Interviewer: What chemical problem does this site pose?

Designer: The target, a bacterial DUF2325 domain-containing protein, presents hydrophobic strands flanked by helices bearing charged side chains. A binder has to cover the greasy surface while accommodating exposed backbone and nearby charges. Every structure and change in binding here is computed, not measured.

Interviewer: The target sequence is: MCVAVIGGVRRLGPHYLRAAERMGVELRLFNEPGAEMADKLYRADAMIIFTNMVSHNGRRLAKKAAKLHGIPVFMHHACGLCTLRECLNCLKIVSDASSGGRCS

The starting 89-residue minibinder is: QSAMAKVKNIADKAIKRIKKAKSKKAKLKILESGMLKVFNLVKADKSLSKDQKIANLFYAQNHFFMADDDIDDGAVYLTEKYADKIKAQ

The first step is Tyr77Asn in binder helix 4, where tyrosine grazes target His77. Any binding penalty?

Designer: None predicted, and no bonus either. Asn77 hydrogen-bonds to target His77, but binder Glu80 loses a hydrogen bond to that residue, so the changes may cancel. The start remains the working design.

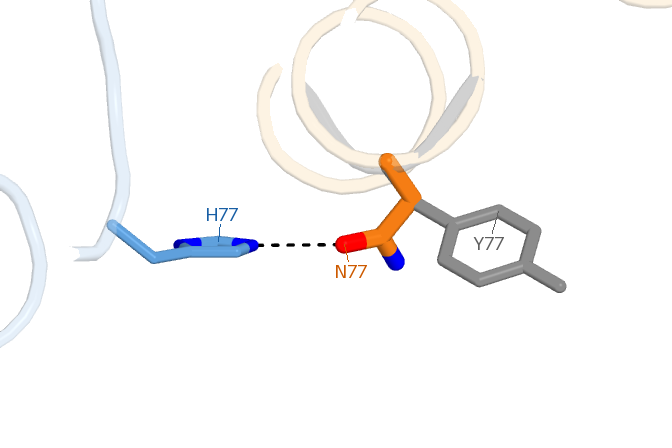
Tyr77Asn beside target His77, with the old side chain gray, the new one orange and target residues blue. Only one of the repeated predictions is pictured each time, with dashes for its possible hydrogen bonds; the text goes by what most predictions agree on, which may be fewer bonds.

Interviewer: Next come Phe58Met and Asp68Ser together. Phe58, in binder helix 3, rests against target Phe74, His76 and Cys90; Asp68, in a loop, brushes target Lys63. What happens to affinity?

Designer: The pair is predicted to reduce it, so neither stays. Met58 trades target His76 for Cys87, and Ser68 makes a backbone hydrogen bond to target Lys63. Losing the ring may hurt, but the swaps can't be judged separately.

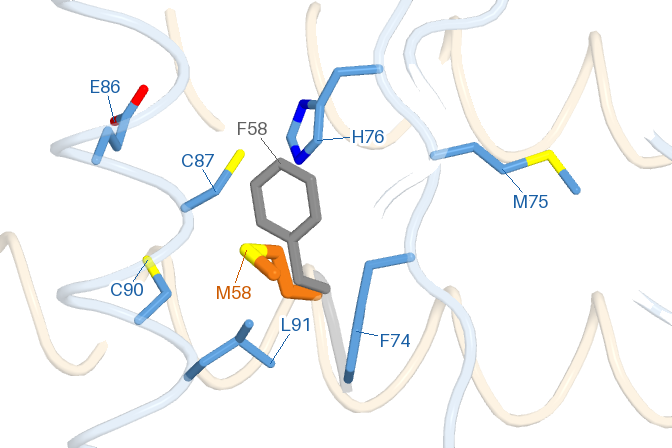
Phe58Met with target Phe74, His76, Cys87 and Cys90.

Interviewer: Does Phe58Leu alone, replacing that same ring, weaken or strengthen the association?

Designer: It weakens it in the model, and Phe58 stays. Leucine keeps target Phe74 and Cys90, but both it and binder Glu80 lose contact with target His76. Hydrophobicity alone seems insufficient here.

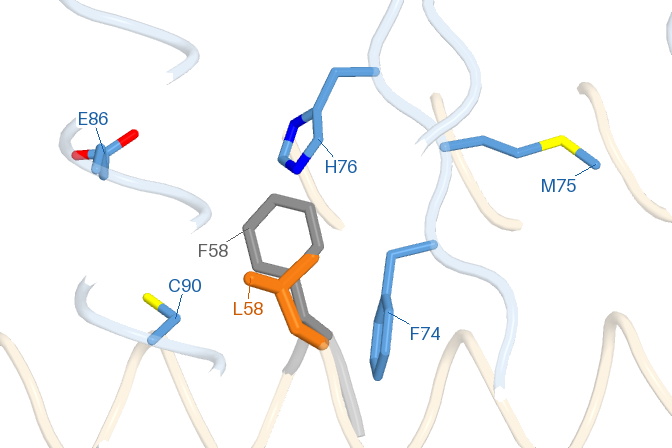
Phe58Leu with target Phe74, His76 and Cys90.

Interviewer: Val76, in binder helix 4, lies against target Met75, His76 and His77. Would Val76Ile bind less well than the working design?

Designer: No, about as well by prediction, so valine remains. Isoleucine reaches target Thr51 but gives up His76, apparently an even exchange.

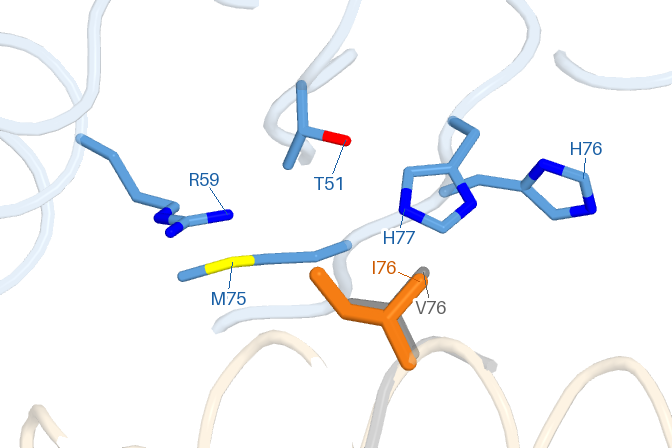
Val76Ile with target Thr51, Met75, His76 and His77.

Interviewer: Asn62, in binder helix 3, touches target Pro72 and Phe74 and hydrogen-bonds to the backbone of target Val73. How does Asn62Arg look?

Designer: Poor; predicted binding deteriorates, and the swap is dropped. Arginine retains the packing but loses the hydrogen bond. A short amide probably fits the strand's exposed backbone better.

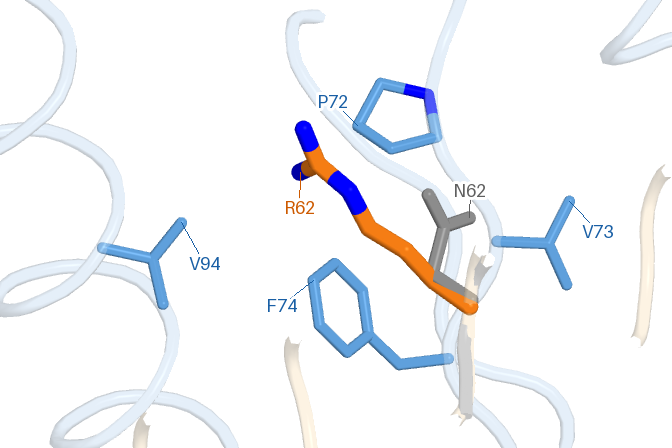
Asn62Arg with target Pro72, Val73 and Phe74.

Interviewer: Tyr59, on the same helix, leans on target Val94. Any penalty from Tyr59Lys?

Designer: Yes, a predicted penalty, so tyrosine stays. Lysine still reaches target Val94, but a flexible, charged chain probably covers it less well than a ring. Binder Met66 also loses target Pro72 and Val73.

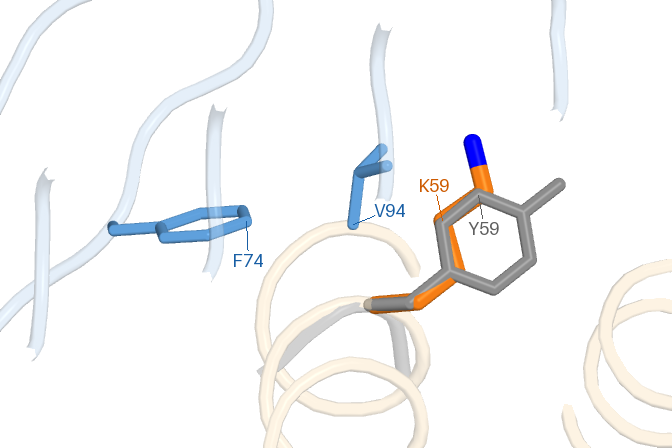
Tyr59Lys with target Phe74 and Val94.

Interviewer: What does Phe58Tyr do to affinity, adding a hydroxyl to the ring that meets target Phe74, His76 and Cys90?

Designer: It raises predicted affinity, and this becomes the working design. Tyr58 packs against target Phe74, Glu86, Cys87 and Cys90 and hydrogen-bonds to Glu86. The ring likely preserves hydrophobic coverage while the hydroxyl satisfies a neighboring carboxylate.

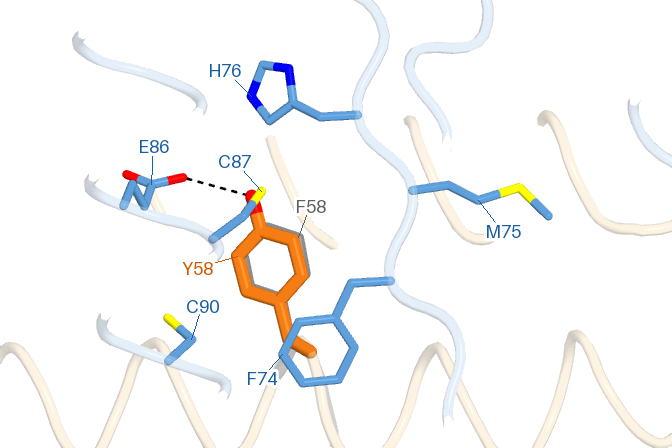
Phe58Tyr with target Phe74, His76, Glu86, Cys87 and Cys90.

Interviewer: Met4, in binder helix 1, contacts target Val94 and Ala97; Ala55, in helix 3, contacts target Cys90 and Ile93. Do Met4Leu and Ala55Phe together weaken or strengthen the association?

Designer: They weaken it greatly in the prediction and are discarded. The model finds no reliable bound arrangement, so there are no contacts to interpret. Phenylalanine might crowd the target helix, but either swap could be responsible.

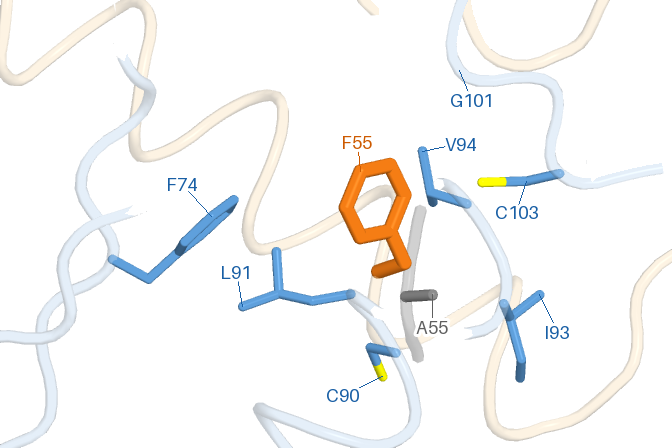
Ala55Phe with target Cys90, Ile93 and Val94.

Interviewer: Gln52, in binder helix 3, skims target Ile93. Glu80, in helix 4, packs and hydrogen-bonds with target His76 and His77. Would Gln52Lys with Glu80Ala bind less well?

Designer: No, it is expected to bind better, and both join the working design. Lys52 only skims target Ile93, and Ala80 hardly reaches the histidines, while binder Ile54 gains target Glu86. The contacts don't readily explain the gain, and neither swap can claim it alone.

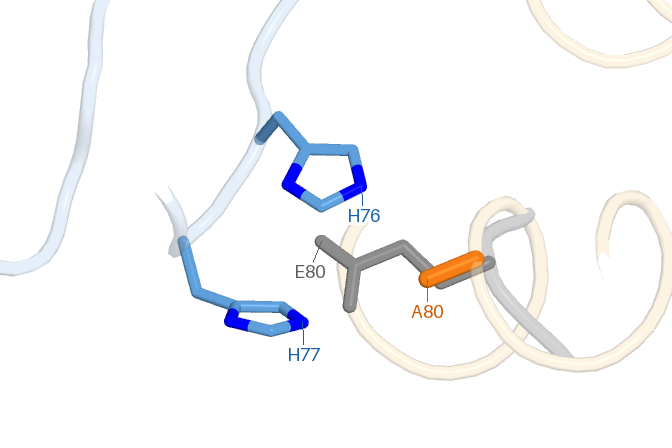
Glu80Ala with target His76 and His77.

Interviewer: Gln61, in binder helix 3, touches target Met75 and hydrogen-bonds to its backbone. Asp73, in helix 4, forms a salt bridge with target Arg59. How do Gln61Trp and Asp73Gln look together?

Designer: Very poor; modelled binding deteriorates sharply, and neither is kept. Trp61 scarcely meets target Met75, and Gln73 touches target Arg59 without pairing charges. Either lost polar interaction, or both, could account for it.

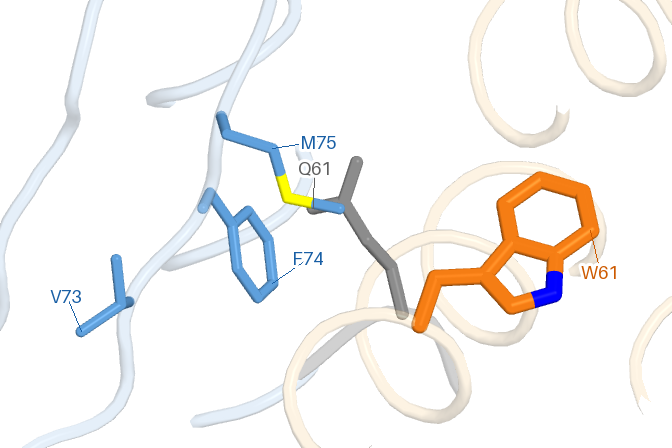
Gln61Trp with target Val73, Phe74 and Met75.

Interviewer: Any penalty from Met4Arg with Tyr58Lys? Methionine covers target Val94 and Ala97, and tyrosine bonds to target Glu86 while packing around Phe74.

Designer: Yes, a large predicted penalty, so both are dropped. Arg4 loses target Ala97, though it hydrogen-bonds to the Val94 backbone. Lys58 keeps tyrosine's neighbors but not its hydrogen bond. Charges may suit these largely hydrophobic spots badly, though the blame can't be divided.

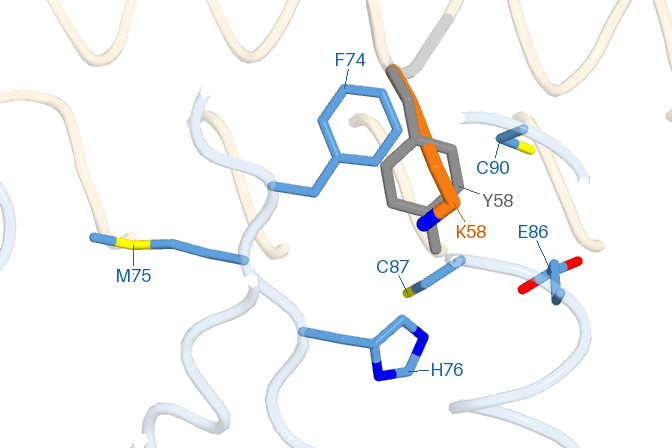
Tyr58Lys with target Phe74, Glu86, Cys87 and Cys90.

Interviewer: Asp72, in binder helix 4, packs against target Lys63 and forms a salt bridge with it. What does Asp72Ser do to affinity?

Designer: It raises it in the prediction and enters the working design. Ser72 hydrogen-bonds to target Arg59. Binder Phe65 and Met66 gain packing against target Lys63, and Phe65 reaches target Ile49, although contacts with target Phe74 and Pro72 are lost. The smaller residue may let this region settle more favorably.

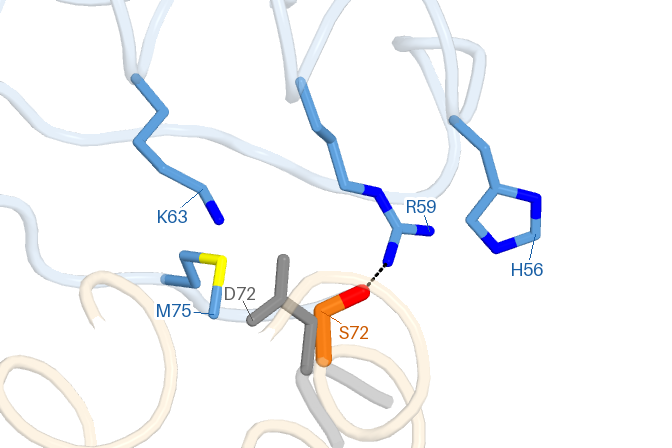
Asp72Ser with target His56, Arg59, Lys63 and Met75.

Interviewer: Does Tyr58Glu, replacing the ring that lies between target Phe74 and Glu86, weaken or strengthen the association?

Designer: It weakens it severely in the model, so tyrosine stays. Glu58 hydrogen-bonds to target His76 but loses Glu86 and Cys87, and binder Gln61 lets go of target Met75. Besides lacking a ring, glutamate may be repelled by target Glu86.

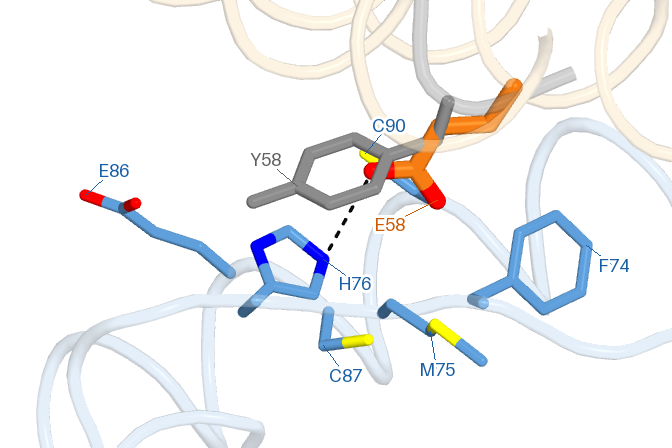
Tyr58Glu with target Phe74, His76, Glu86 and Cys90.

Interviewer: Would Asn62Val bind less well? It replaces the amide bonded to the backbone of target Val73.

Designer: Yes, far less well by prediction, and it is set aside. Valine still touches target Pro72 and Phe74, but its side chain cannot hydrogen-bond. Arginine lost the same bond, which suggests that it matters.

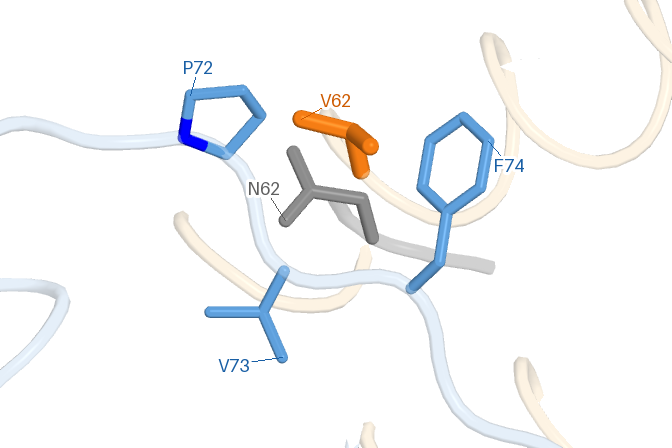
Asn62Val with target Pro72, Val73 and Phe74.

Interviewer: Lys87, in binder helix 4, forms a salt bridge with target Glu86. How does Lys87Arg look?

Designer: Unremarkable, with predicted binding about unchanged, so lysine remains. Arginine makes the same bridge, and either positive group seems adequate.

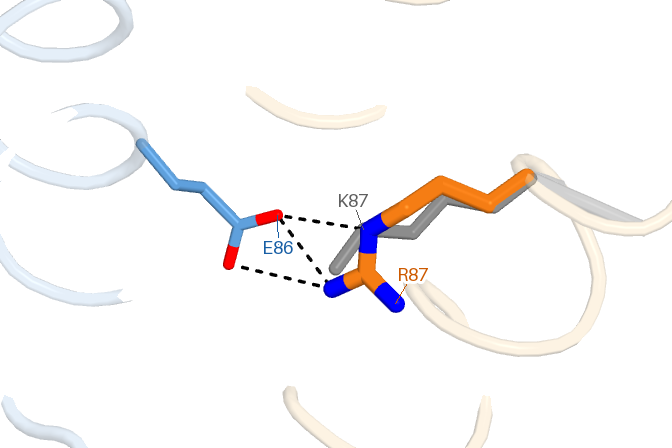
Lys87Arg with target Glu86.

Interviewer: Any penalty from Tyr58Met, where tyrosine contacts target Phe74, Glu86, Cys87 and Cys90?

Designer: Yes, a heavy one is predicted, and the swap is rejected. Methionine keeps only target Phe74 and Cys90, with no hydrogen bond. Like the other nonaromatic replacements, it probably can't match a ring's broad, rigid surface.

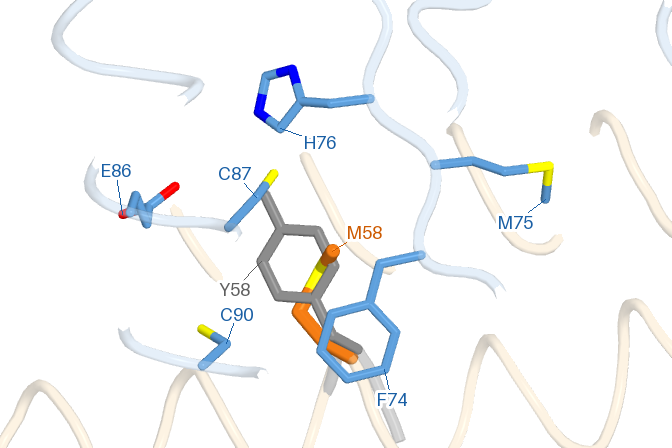
Tyr58Met with target Phe74, Glu86, Cys87 and Cys90.

Interviewer: Which design comes out best overall?

Designer: The one carrying Gln52Lys, Phe58Tyr, Asp72Ser and Glu80Ala. It is predicted to bind far better than the start, with a confidently modelled interface.

Its sequence is: QSAMAKVKNIADKAIKRIKKAKSKKAKLKILESGMLKVFNLVKADKSLSKDKKIANLYYAQNHFFMADDDISDGAVYLTAKYADKIKAQ

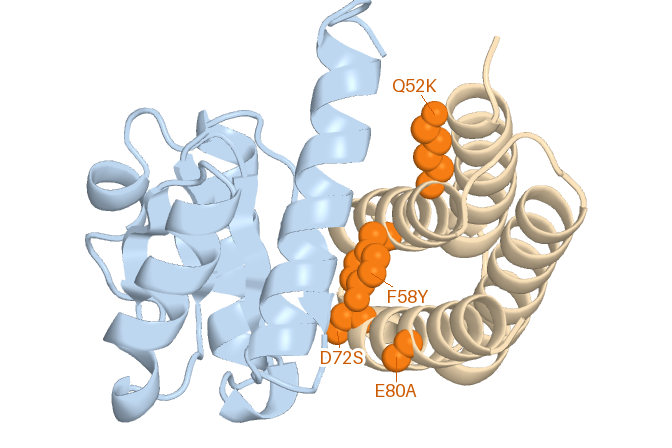
The final complex, with the target pale blue, the binder pale orange and side chains that differ from the start as orange spheres.

Interviewer: What does this target want from a binder?

Designer: The predictions favor an interface centered on binder helix 3. Position 58 wants an aromatic ring against target Phe74 and Cys90, preferably tyrosine to bond with Glu86. Position 62 wants asparagine for the target's Val73 backbone, and position 59 prefers tyrosine to lysine against target Val94. Binder Phe65 and Met66 add hydrophobic packing, though neither was varied.

In helix 4, the predictions favor serine over aspartate at 72 and accept valine or isoleucine at 76 and either lysine or arginine at 87. Binder Met4, Ala55, Gln61 and Asp73 are sensible to keep, and Lys52 with Ala80 looks helpful, but that evidence comes only from paired swaps. The clearest things to avoid are a nonaromatic residue at 58 and losing the hydrogen bond from 62 to the target's backbone.